User: The target is Mobile element protein.

Target sequence: MRARRNKTVAQQCRYYGIENIYDYMVSVYINGNITPFREMYKELCTDAQRLFIDYIFDEVPRVYHQEIIRATI

Starting antibody Fv: VH: QVQLVQSGAEVKKPGASVKVSCKGSGYTFTFYNIHWVRQAPGQRLEWIGEIDPFDGIAKYNQKFKGRVTLTVDISASTAYMELSSLRSEDTAVYYCARLQFLLGVFSLGIWGQGTLVTVSS VL: DVVMTQSPLSLPVTPGEPASISCRSSQSLVDSDGNNQLNWYLQKPGQSPQLLIYGASNRASGVPDRFSGSGSGTDFTLKISRVEAEDVGVYYCMQSLQLLFTFGQGTKVEIK

Computed backbone of the complex, before any changes:
């Protein structure tokens, strides 16, 4: 049974069957699925969560930065 | 520059099929669902369906379910709409549009240039 | 299906004058988070639709501040404070509360 909480990026990719989990999380948010987005964020370990925040600032359009960050709180 | 570029105009006979392409550029293709909307001459805009490029799952207006198929090719950043068993009333401009979710609101923020499909005997 | 009804359907205006377009929905467009899922589009002659206003009152990027939207629930208004020649075209409201997205009939704005 795969772990549901405290997952690394690699574990989260395996859990969801997704090659790029951060892209997927962004897509989930941008298509309005806020609850699943929050769950996927909470399932990540602290280091993976921090890297996701960096990913937002580096790869996601600026118009989404504030609201996606707010959704992680 | 974010844009959606559609394939060119088509002339078809009744009973044929048409496949319209919609190539996205200037953005991460898998982040945004693609919607399809048509406009018959002098008529309002009519929603056809949407597709999620991440998993290829589509949802359809029941009016078109059974005749429309939405697909994506992620490697080409391209969405496709195929409409079968064409009738004269399917003559319309067909648009693709990119869904956005900003400040809790769904909207169609970026549109393709449209593809005229003419169905005539 | 959510039915969207616009008025007027034709709106001749004098350049520099205000214009106002009404949109009414057959049911409330307020979602569970309190957001109005109502959008306005302009289709200029020979062009694809372009987003003007989302969520009843938010201007899309690049849209001049002479465009404003208001309303909540079932009754919404688009206002143009001073109509310019480039504003001619057909204006549509669209509800995005639920799939099947549905559009109003359109309001044709033209310079008289």
């Amino acid at each position: 049974m795969r772990a549901r909480r405290n997952k690394t990026v690699a574990q989260q990719c395996r859990y969801y069957g997704i090659e790029n989990i951060y892209d997927y999380m962004v897509s989930v948010y941008i298509n309005g699925n806020i609850t699943p987005f929050r769950e996927m964020y909470k399932e990540l370990c602290t280091d993976a969560q921090r890297l996701f925040i960096d990913y937002i600032f580096d790869e996601v359009p600026r118009v989404y930065h504030q609201e996606i960050i707010r959704a992680t709180i | 520059q974010v844009q959606l570029v559609q394939s060119g105009a088509e002339v078809k006979k009744p009973g044929a099929s048409v496949k319209v392409s919609c190539k996205g550029s200037g953005y991460t293709f898998t982040f945004y669902n693609i919607h399809w909307v048509r406009q018959a001459p002098g008529q309002r805009l009519e929603w056809i369906g949407e597709i999620d490029p991440f998993d290829g799952i589509a949802k359809y207006n029941q009016k078109f379910k059974g005749r429309v198929t939405l697909t994506v090719d992620i490697s080409a950043s391209t969405a496709y709409m195929e409409l079968s068993s064409l009738r004269s009333e399917d003559t319309a401009v067909y648009y693709c549009a990119r869904l956005q979710f900003l400040l809790g609101v769904f909207s169609l923020g970026i549109w393709g240039q449209g593809t005229l499909v003419t169905v005539s005997s | 299906d959510v039915v969207m009804t616009q008025s007027p359907l034709s709106l001749p205006v004098t350049p520099g004058e205000p214009a106002s377009i009404s949109c009414r929905s057959s049911q409330s467009l307020v979602d569970s988070d309190g957001n109005n899922q109502l959008n306005w589009y302009l289709q200029k002659p020979g062009q694809s639709p372009q987003l003007l206003i989302y969520g009843a009152s938010n201007r899309a990027s690049g849209v001049p501040d002479r465009f404003s939207g208001s309303g909540s629930g079932t009754d919404f208004t688009l206002k143009i404070s001073r109509v310019e020649a480039e504003d001619v075209g057909v204006y549509y409201c669209m509800q995005s509360l639920q799939l099947l997205f549905t559009f109003g009939q359109g309001t044709k704005v033209e310079i008289k």

All structures here, and all gains or losses in binding, are computed rather than measured.

What does heavy F54I do, numbering each chain sequentially?

Advisor: Heavy Phe54 in CDR-H2 rests against target Ile18, Asp23, Tyr24 and Ser27. With isoleucine, predicted affinity is essentially unchanged, so the start remains the running best. Heavy Ile54 reaches only target Tyr24, but heavy Phe31 picks up target Val60, which may offset the loss.

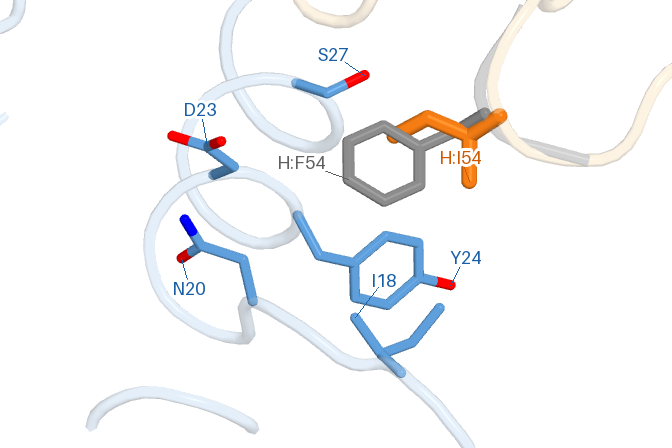
Heavy F54I beside target Ile18, Asp23, Tyr24 and Ser27, with the old side chain gray, the new one orange and the target blue. Only one of the repeated predictions is pictured each time, with dashes for its possible hydrogen bonds; a bond that most other predictions lack is treated as absent in the text.

User: What about heavy L102M?

Advisor: Heavy Leu102 in CDR-H3 lies against target Val63 and Tyr64. Methionine is expected to reduce affinity. It touches the same residues, so the contacts do not explain the drop, though its more flexible chain may cost more to hold still.

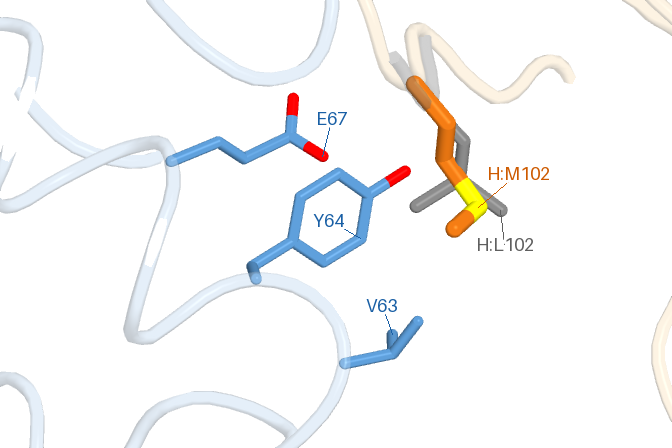
Heavy L102M with target Val63, Tyr64 and Glu67.

User: And heavy Y32L?

Advisor: Heavy Tyr32 in CDR-H1 contacts target Ile30 and Tyr64. The mutation is predicted to destabilize the complex. Leucine keeps only target Ile30. Heavy Leu99 gains target Asn31, but heavy Phe54 leaves target Ser27, and the hydrogen bond between the backbones of heavy Phe101 and target Ile30 disappears. Leucine is probably too short to bridge the helices as the ring does.

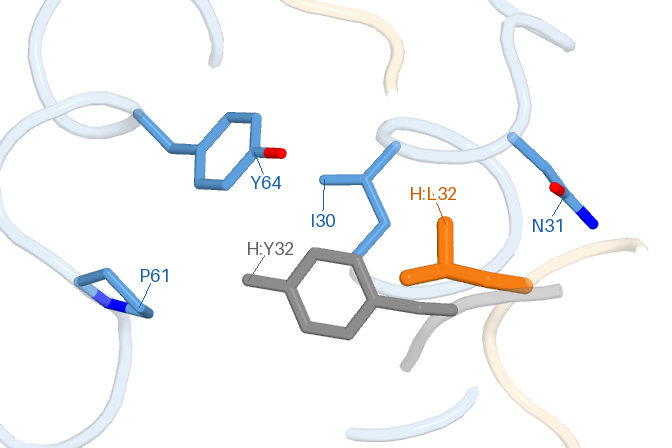
Heavy Y32L near target Ile30, Asn31 and Tyr64.

User: How does heavy F101L fare?

Advisor: Heavy Phe101 in CDR-H3 nestles among target Tyr29, Ile30, Gly32 and Ile34, besides making that backbone bond. Predicted affinity decreases sharply. The mutant cannot be placed reliably on the target, which suggests that the broad ring serves as an anchor.

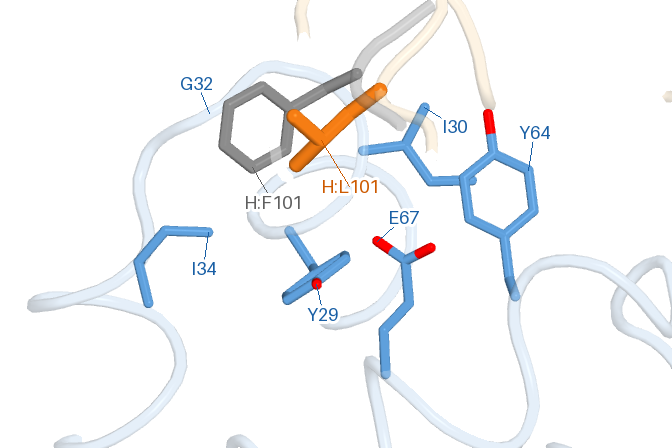
Heavy F101L among target Tyr29, Ile30, Gly32 and Ile34.

User: What happens with heavy L102V?

Advisor: Valine replaces the leucine that meets target Val63 and Tyr64, and is predicted to destabilize the complex greatly. No dependable binding mode emerges. Shorter and branched nearer the backbone, valine may fail to reach this patch.

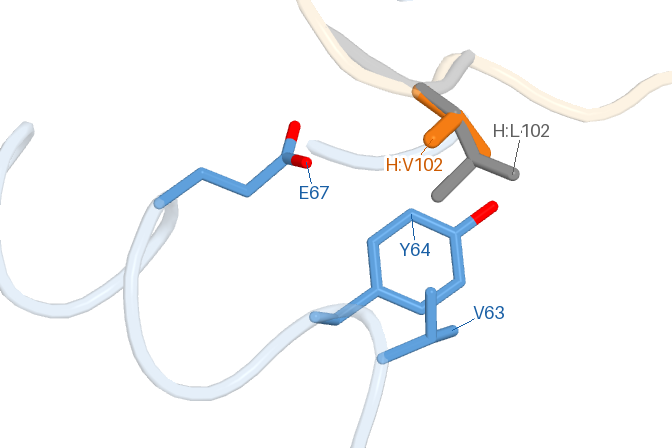
Heavy L102V laid onto the earlier design's pose, with target Val63 and Tyr64.

User: And heavy L102N?

Advisor: The same leucine, against target Val63 and Tyr64, becomes an amide of similar size. This is expected to reduce affinity severely, and the mutant's position is uncertain. A polar group probably pays to shed water beside a nonpolar surface.

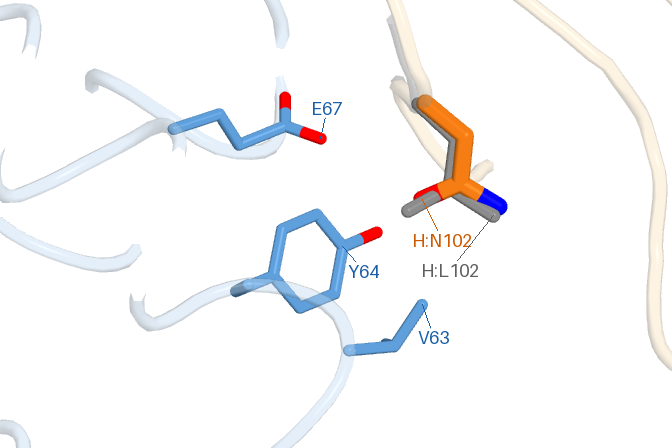
Heavy L102N superimposed on the earlier design's pose, beside target Val63 and Tyr64.

User: What about heavy Y32L together with N33L?

Advisor: Heavy Tyr32 touches target Ile30 and Tyr64, while heavy Asn33 sits against target Asn31 and hydrogen-bonds to it through backbone and side chain. Predicted affinity decreases steeply, with no trustworthy structure. Leucine cannot make the amide's hydrogen bond, which may add to the harm Y32L does alone.

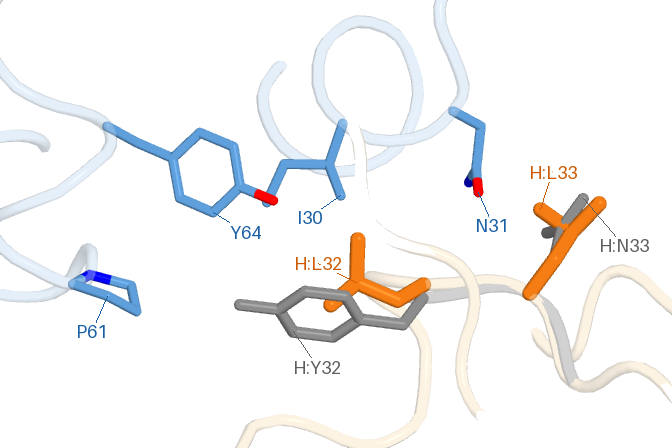
Heavy Y32L and N33L laid onto the earlier design's pose, with target Ile30, Asn31 and Tyr64.

User: And heavy F101W with L103D?

Advisor: Heavy Phe101 covers target Tyr29, Ile30, Gly32 and Ile34, and the backbone of heavy Leu103 hydrogen-bonds to target Glu67. The pair is predicted to destabilize the complex strongly. The new contacts are unresolved. Tryptophan may be too bulky and aspartate may repel the glutamate, but this mutant cannot separate their effects.

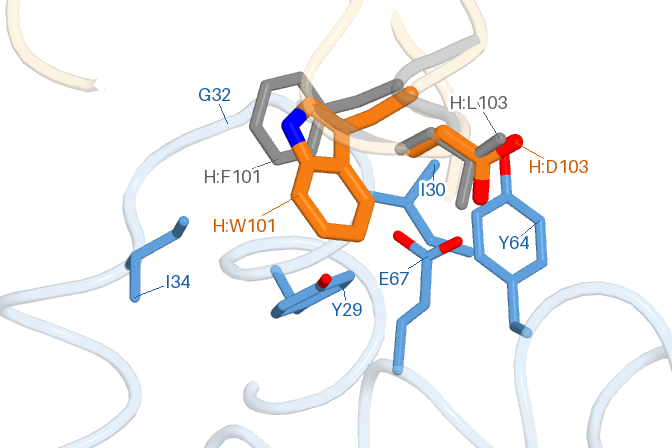
Heavy F101W and L103D overlaid on the earlier design's pose, with target Tyr29, Ile30, Ile34 and Glu67.

User: What do heavy F31N and N33T do together?

Advisor: Heavy Phe31 in CDR-H1 lies across target Asp23, Val26 and Ile30, and heavy Asn33 bonds to target Asn31. These mutations are expected to reduce affinity greatly, and no convincing arrangement is found. Lost nonpolar cover, disrupted hydrogen bonding or both could be responsible.

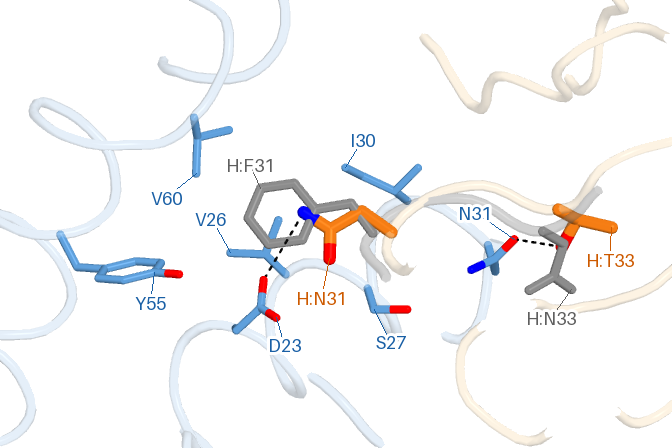
Heavy F31N and N33T with target Asp23, Val26, Ile30 and Asn31.

User: What about heavy L103D alone?

Advisor: Heavy Leu103 engages target Glu67 through its backbone. Predicted affinity decreases sharply even with heavy Phe101 intact. The geometry is uncertain, but repulsion between neighboring carboxylates is a plausible cause.

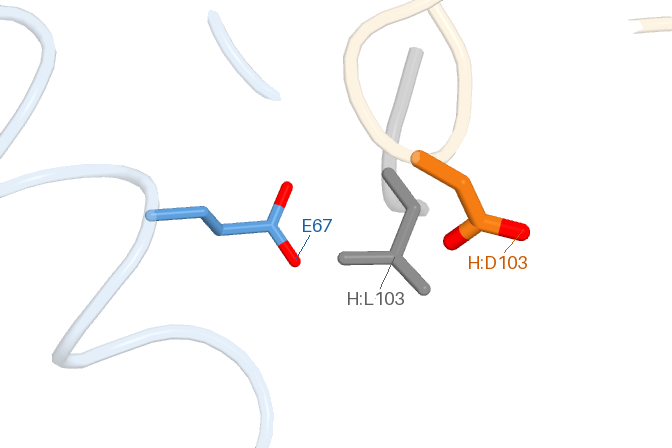
Heavy L103D beside target Glu67.

User: How about heavy F106K?

Advisor: Heavy Phe106 in CDR-H3 leans on target Asn31 and Gly32. Lysine is predicted to stabilize the complex, and this mutant becomes the running best. It only grazes those residues, while heavy Leu99 now meets target Asn31. The contacts offer no firm explanation, though a polar side chain may suit this spot better than a hydrophobic ring.

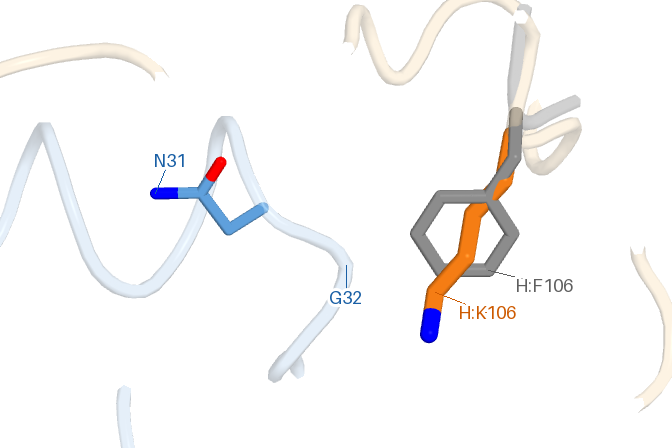
Heavy F106K with target Asn31 and Gly32.

User: What does heavy L103P do on that background?

Advisor: Heavy Leu103 still makes its backbone bond to target Glu67. Proline is expected to reduce affinity by a wide margin. It touches the glutamate without that bond, and heavy Leu102 loses target Val63 and Tyr64. Heavy Phe31 gains a backbone bond to target Ser27 and heavy Lys106 settles against target Gly32, evidently too little to compensate. Proline has no backbone NH to donate and probably distorts the loop.

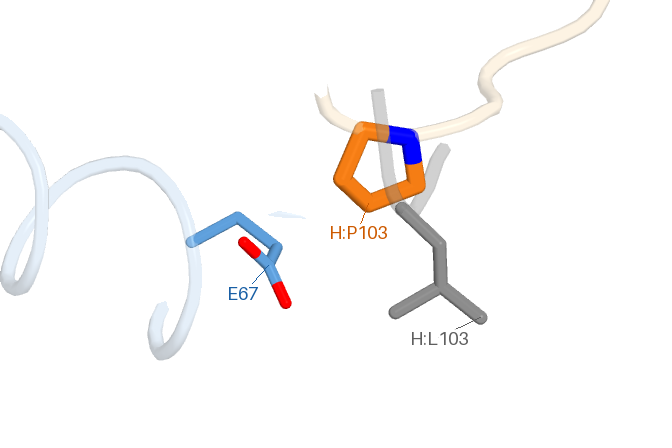
Heavy L103P next to target Glu67.

User: And heavy D55L with Q100D?

Advisor: Heavy Asp55 in CDR-H2 has no lasting target contact, and heavy Gln100 in CDR-H3 only brushes target Ile30 and Tyr64. Predicted affinity increases, so both mutations join F106K in the running best. Heavy Leu55 now contacts target Tyr24, and heavy Asp100 remains as peripheral as the glutamine. Heavy Phe31 gains target Val60, while backbone bonds from heavy Thr30 to target Ser27 and heavy Phe101 to target Ile30 are lost. Added nonpolar contact may explain the gain, but neither mutation can be credited alone.

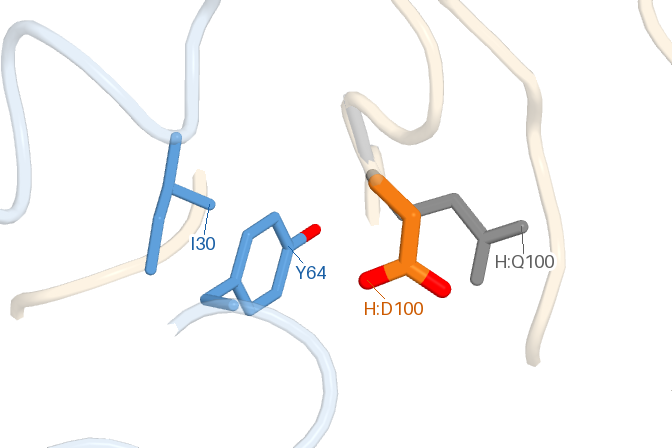
Heavy Q100D with target Ile30 and Tyr64.

User: What about heavy Y32L plus F54M?

Advisor: In the running best, heavy Tyr32 touches target Ile30 and Tyr64, and heavy Phe54 touches target Ile18, Asp23 and Tyr24. The combination is predicted to destabilize the complex severely. Leucine loses target Tyr64, and methionine trades target Ile18 for Ser27. Heavy Phe31 gains a backbone bond to target Ser27 but leaves target Val60, and heavy Phe101 loses a backbone bond it now makes to target Tyr64. A looser hold on that tyrosine would fit the result for Y32L alone, though methionine's share is unknown.

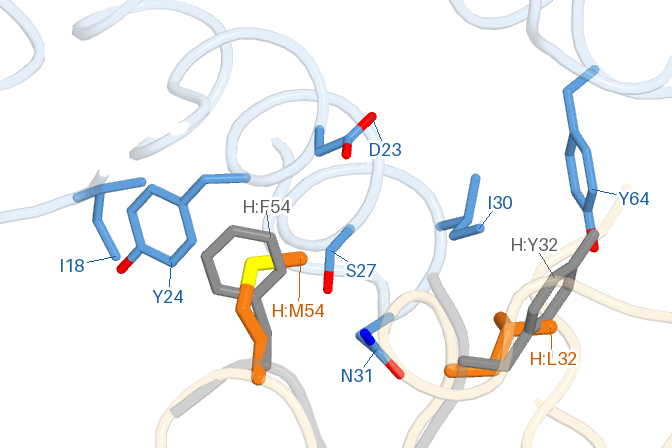
Heavy Y32L and F54M with target Ile18, Tyr24, Ile30 and Tyr64.

User: How does heavy T28R fare?

Advisor: Heavy Thr28 in CDR-H1 makes no consistent contact with the target. Arginine is expected to enhance affinity and is carried into the running best. It forms salt bridges with target Asp23 and Glu59, and heavy Asp100 gains a hydrogen bond to target Tyr64. The likely benefit is a long, positive side chain reaching acids that threonine cannot.

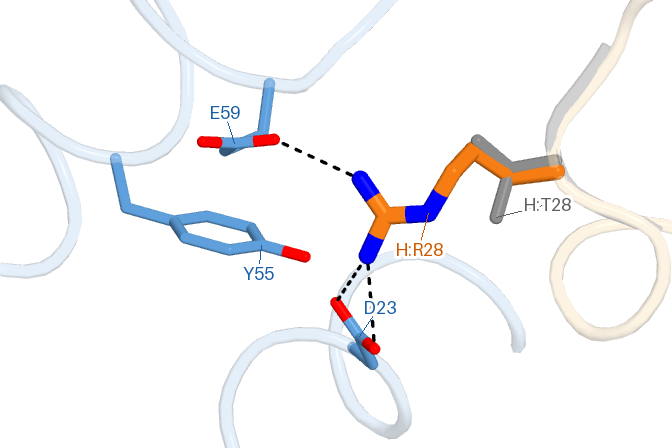
Heavy T28R with target Asp23, Tyr55 and Glu59.

User: And heavy F101M?

Advisor: Heavy Phe101 sits among target Tyr29, Ile30, Gly32 and Ile34, its backbone bonded to target Tyr64. With methionine, predicted affinity decreases greatly. The side chain keeps its neighbors, but the backbone bond switches to target Ile30, and heavy Asp100 loses its bond to target Tyr64. Together with F101L, this suggests that the site needs the flat ring's shape as well as its hydrophobicity.

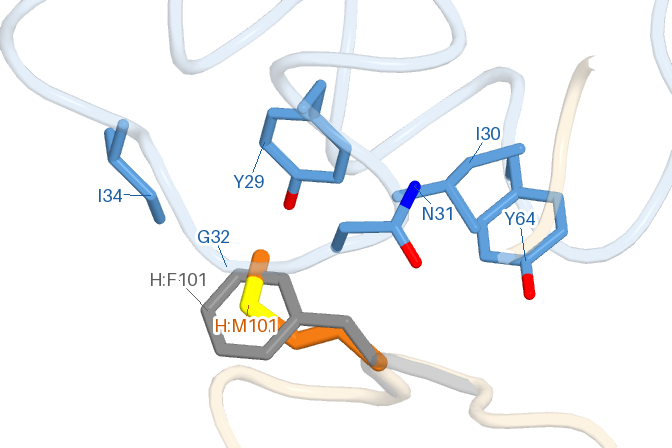
Heavy F101M among target Tyr29, Ile30, Ile34 and Tyr64.

User: What does heavy F54W do?

Advisor: Heavy Phe54 contacts target Ile18, Asp23 and Tyr24. The larger ring is predicted to destabilize the complex. It keeps those partners, and heavy Arg28 even adds a hydrogen bond to target Tyr55 and packing against target Glu59, so the contacts leave this result unexplained.

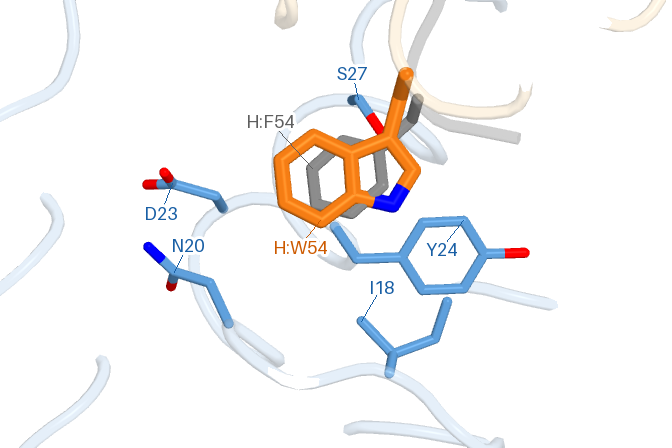
Heavy F54W beside target Ile18, Asp23 and Tyr24.

User: Which design is best overall?

Advisor: It carries heavy T28R, D55L, Q100D and F106K, with the light chain unchanged. Its predicted affinity is far higher than the start's, and its interface is modelled with confidence.

Final sequence: VH: QVQLVQSGAEVKKPGASVKVSCKGSGYRFTFYNIHWVRQAPGQRLEWIGEIDPFLGIAKYNQKFKGRVTLTVDISASTAYMELSSLRSEDTAVYYCARLDFLLGVKSLGIWGQGTLVTVSS VL: DVVMTQSPLSLPVTPGEPASISCRSSQSLVDSDGNNQLNWYLQKPGQSPQLLIYGASNRASGVPDRFSGSGSGTDFTLKISRVEAEDVGVYYCMQSLQLLFTFGQGTKVEIK

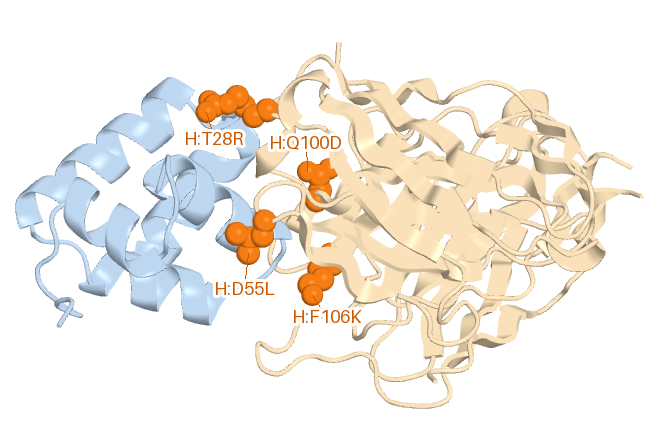
The whole final complex, with the target pale blue, the antibody pale orange and side chains that differ from the start as orange spheres.

User: What does this target want from a binder?

Advisor: The predictions favor an interface carried by the heavy chain. Its nonpolar core is heavy Phe101 against target Tyr29, Ile30, Gly32 and Ile34, heavy Leu102 against target Val63 and Tyr64, and the rings of heavy Phe31 and Tyr32 around target Ile30. Hydrogen bonds join heavy Asn33 to target Asn31 and the backbone of heavy Leu103 to target Glu67. The case for heavy Phe31 and Asn33 rests on contacts and paired mutations only.

Around that core, the predictions favor arginine at heavy 28 for target Asp23 and Glu59, lysine over phenylalanine at heavy 106, and heavy Leu55 and Asp100 as a pair, near target Tyr24 and Tyr64 respectively. Heavy 54 accepts isoleucine in the starting design, whereas tryptophan is disfavored in the final one.

They argue against leucine or methionine at heavy 101, a shorter, more flexible or polar side chain at heavy 102, leucine at heavy 32, and aspartate or proline at heavy 103.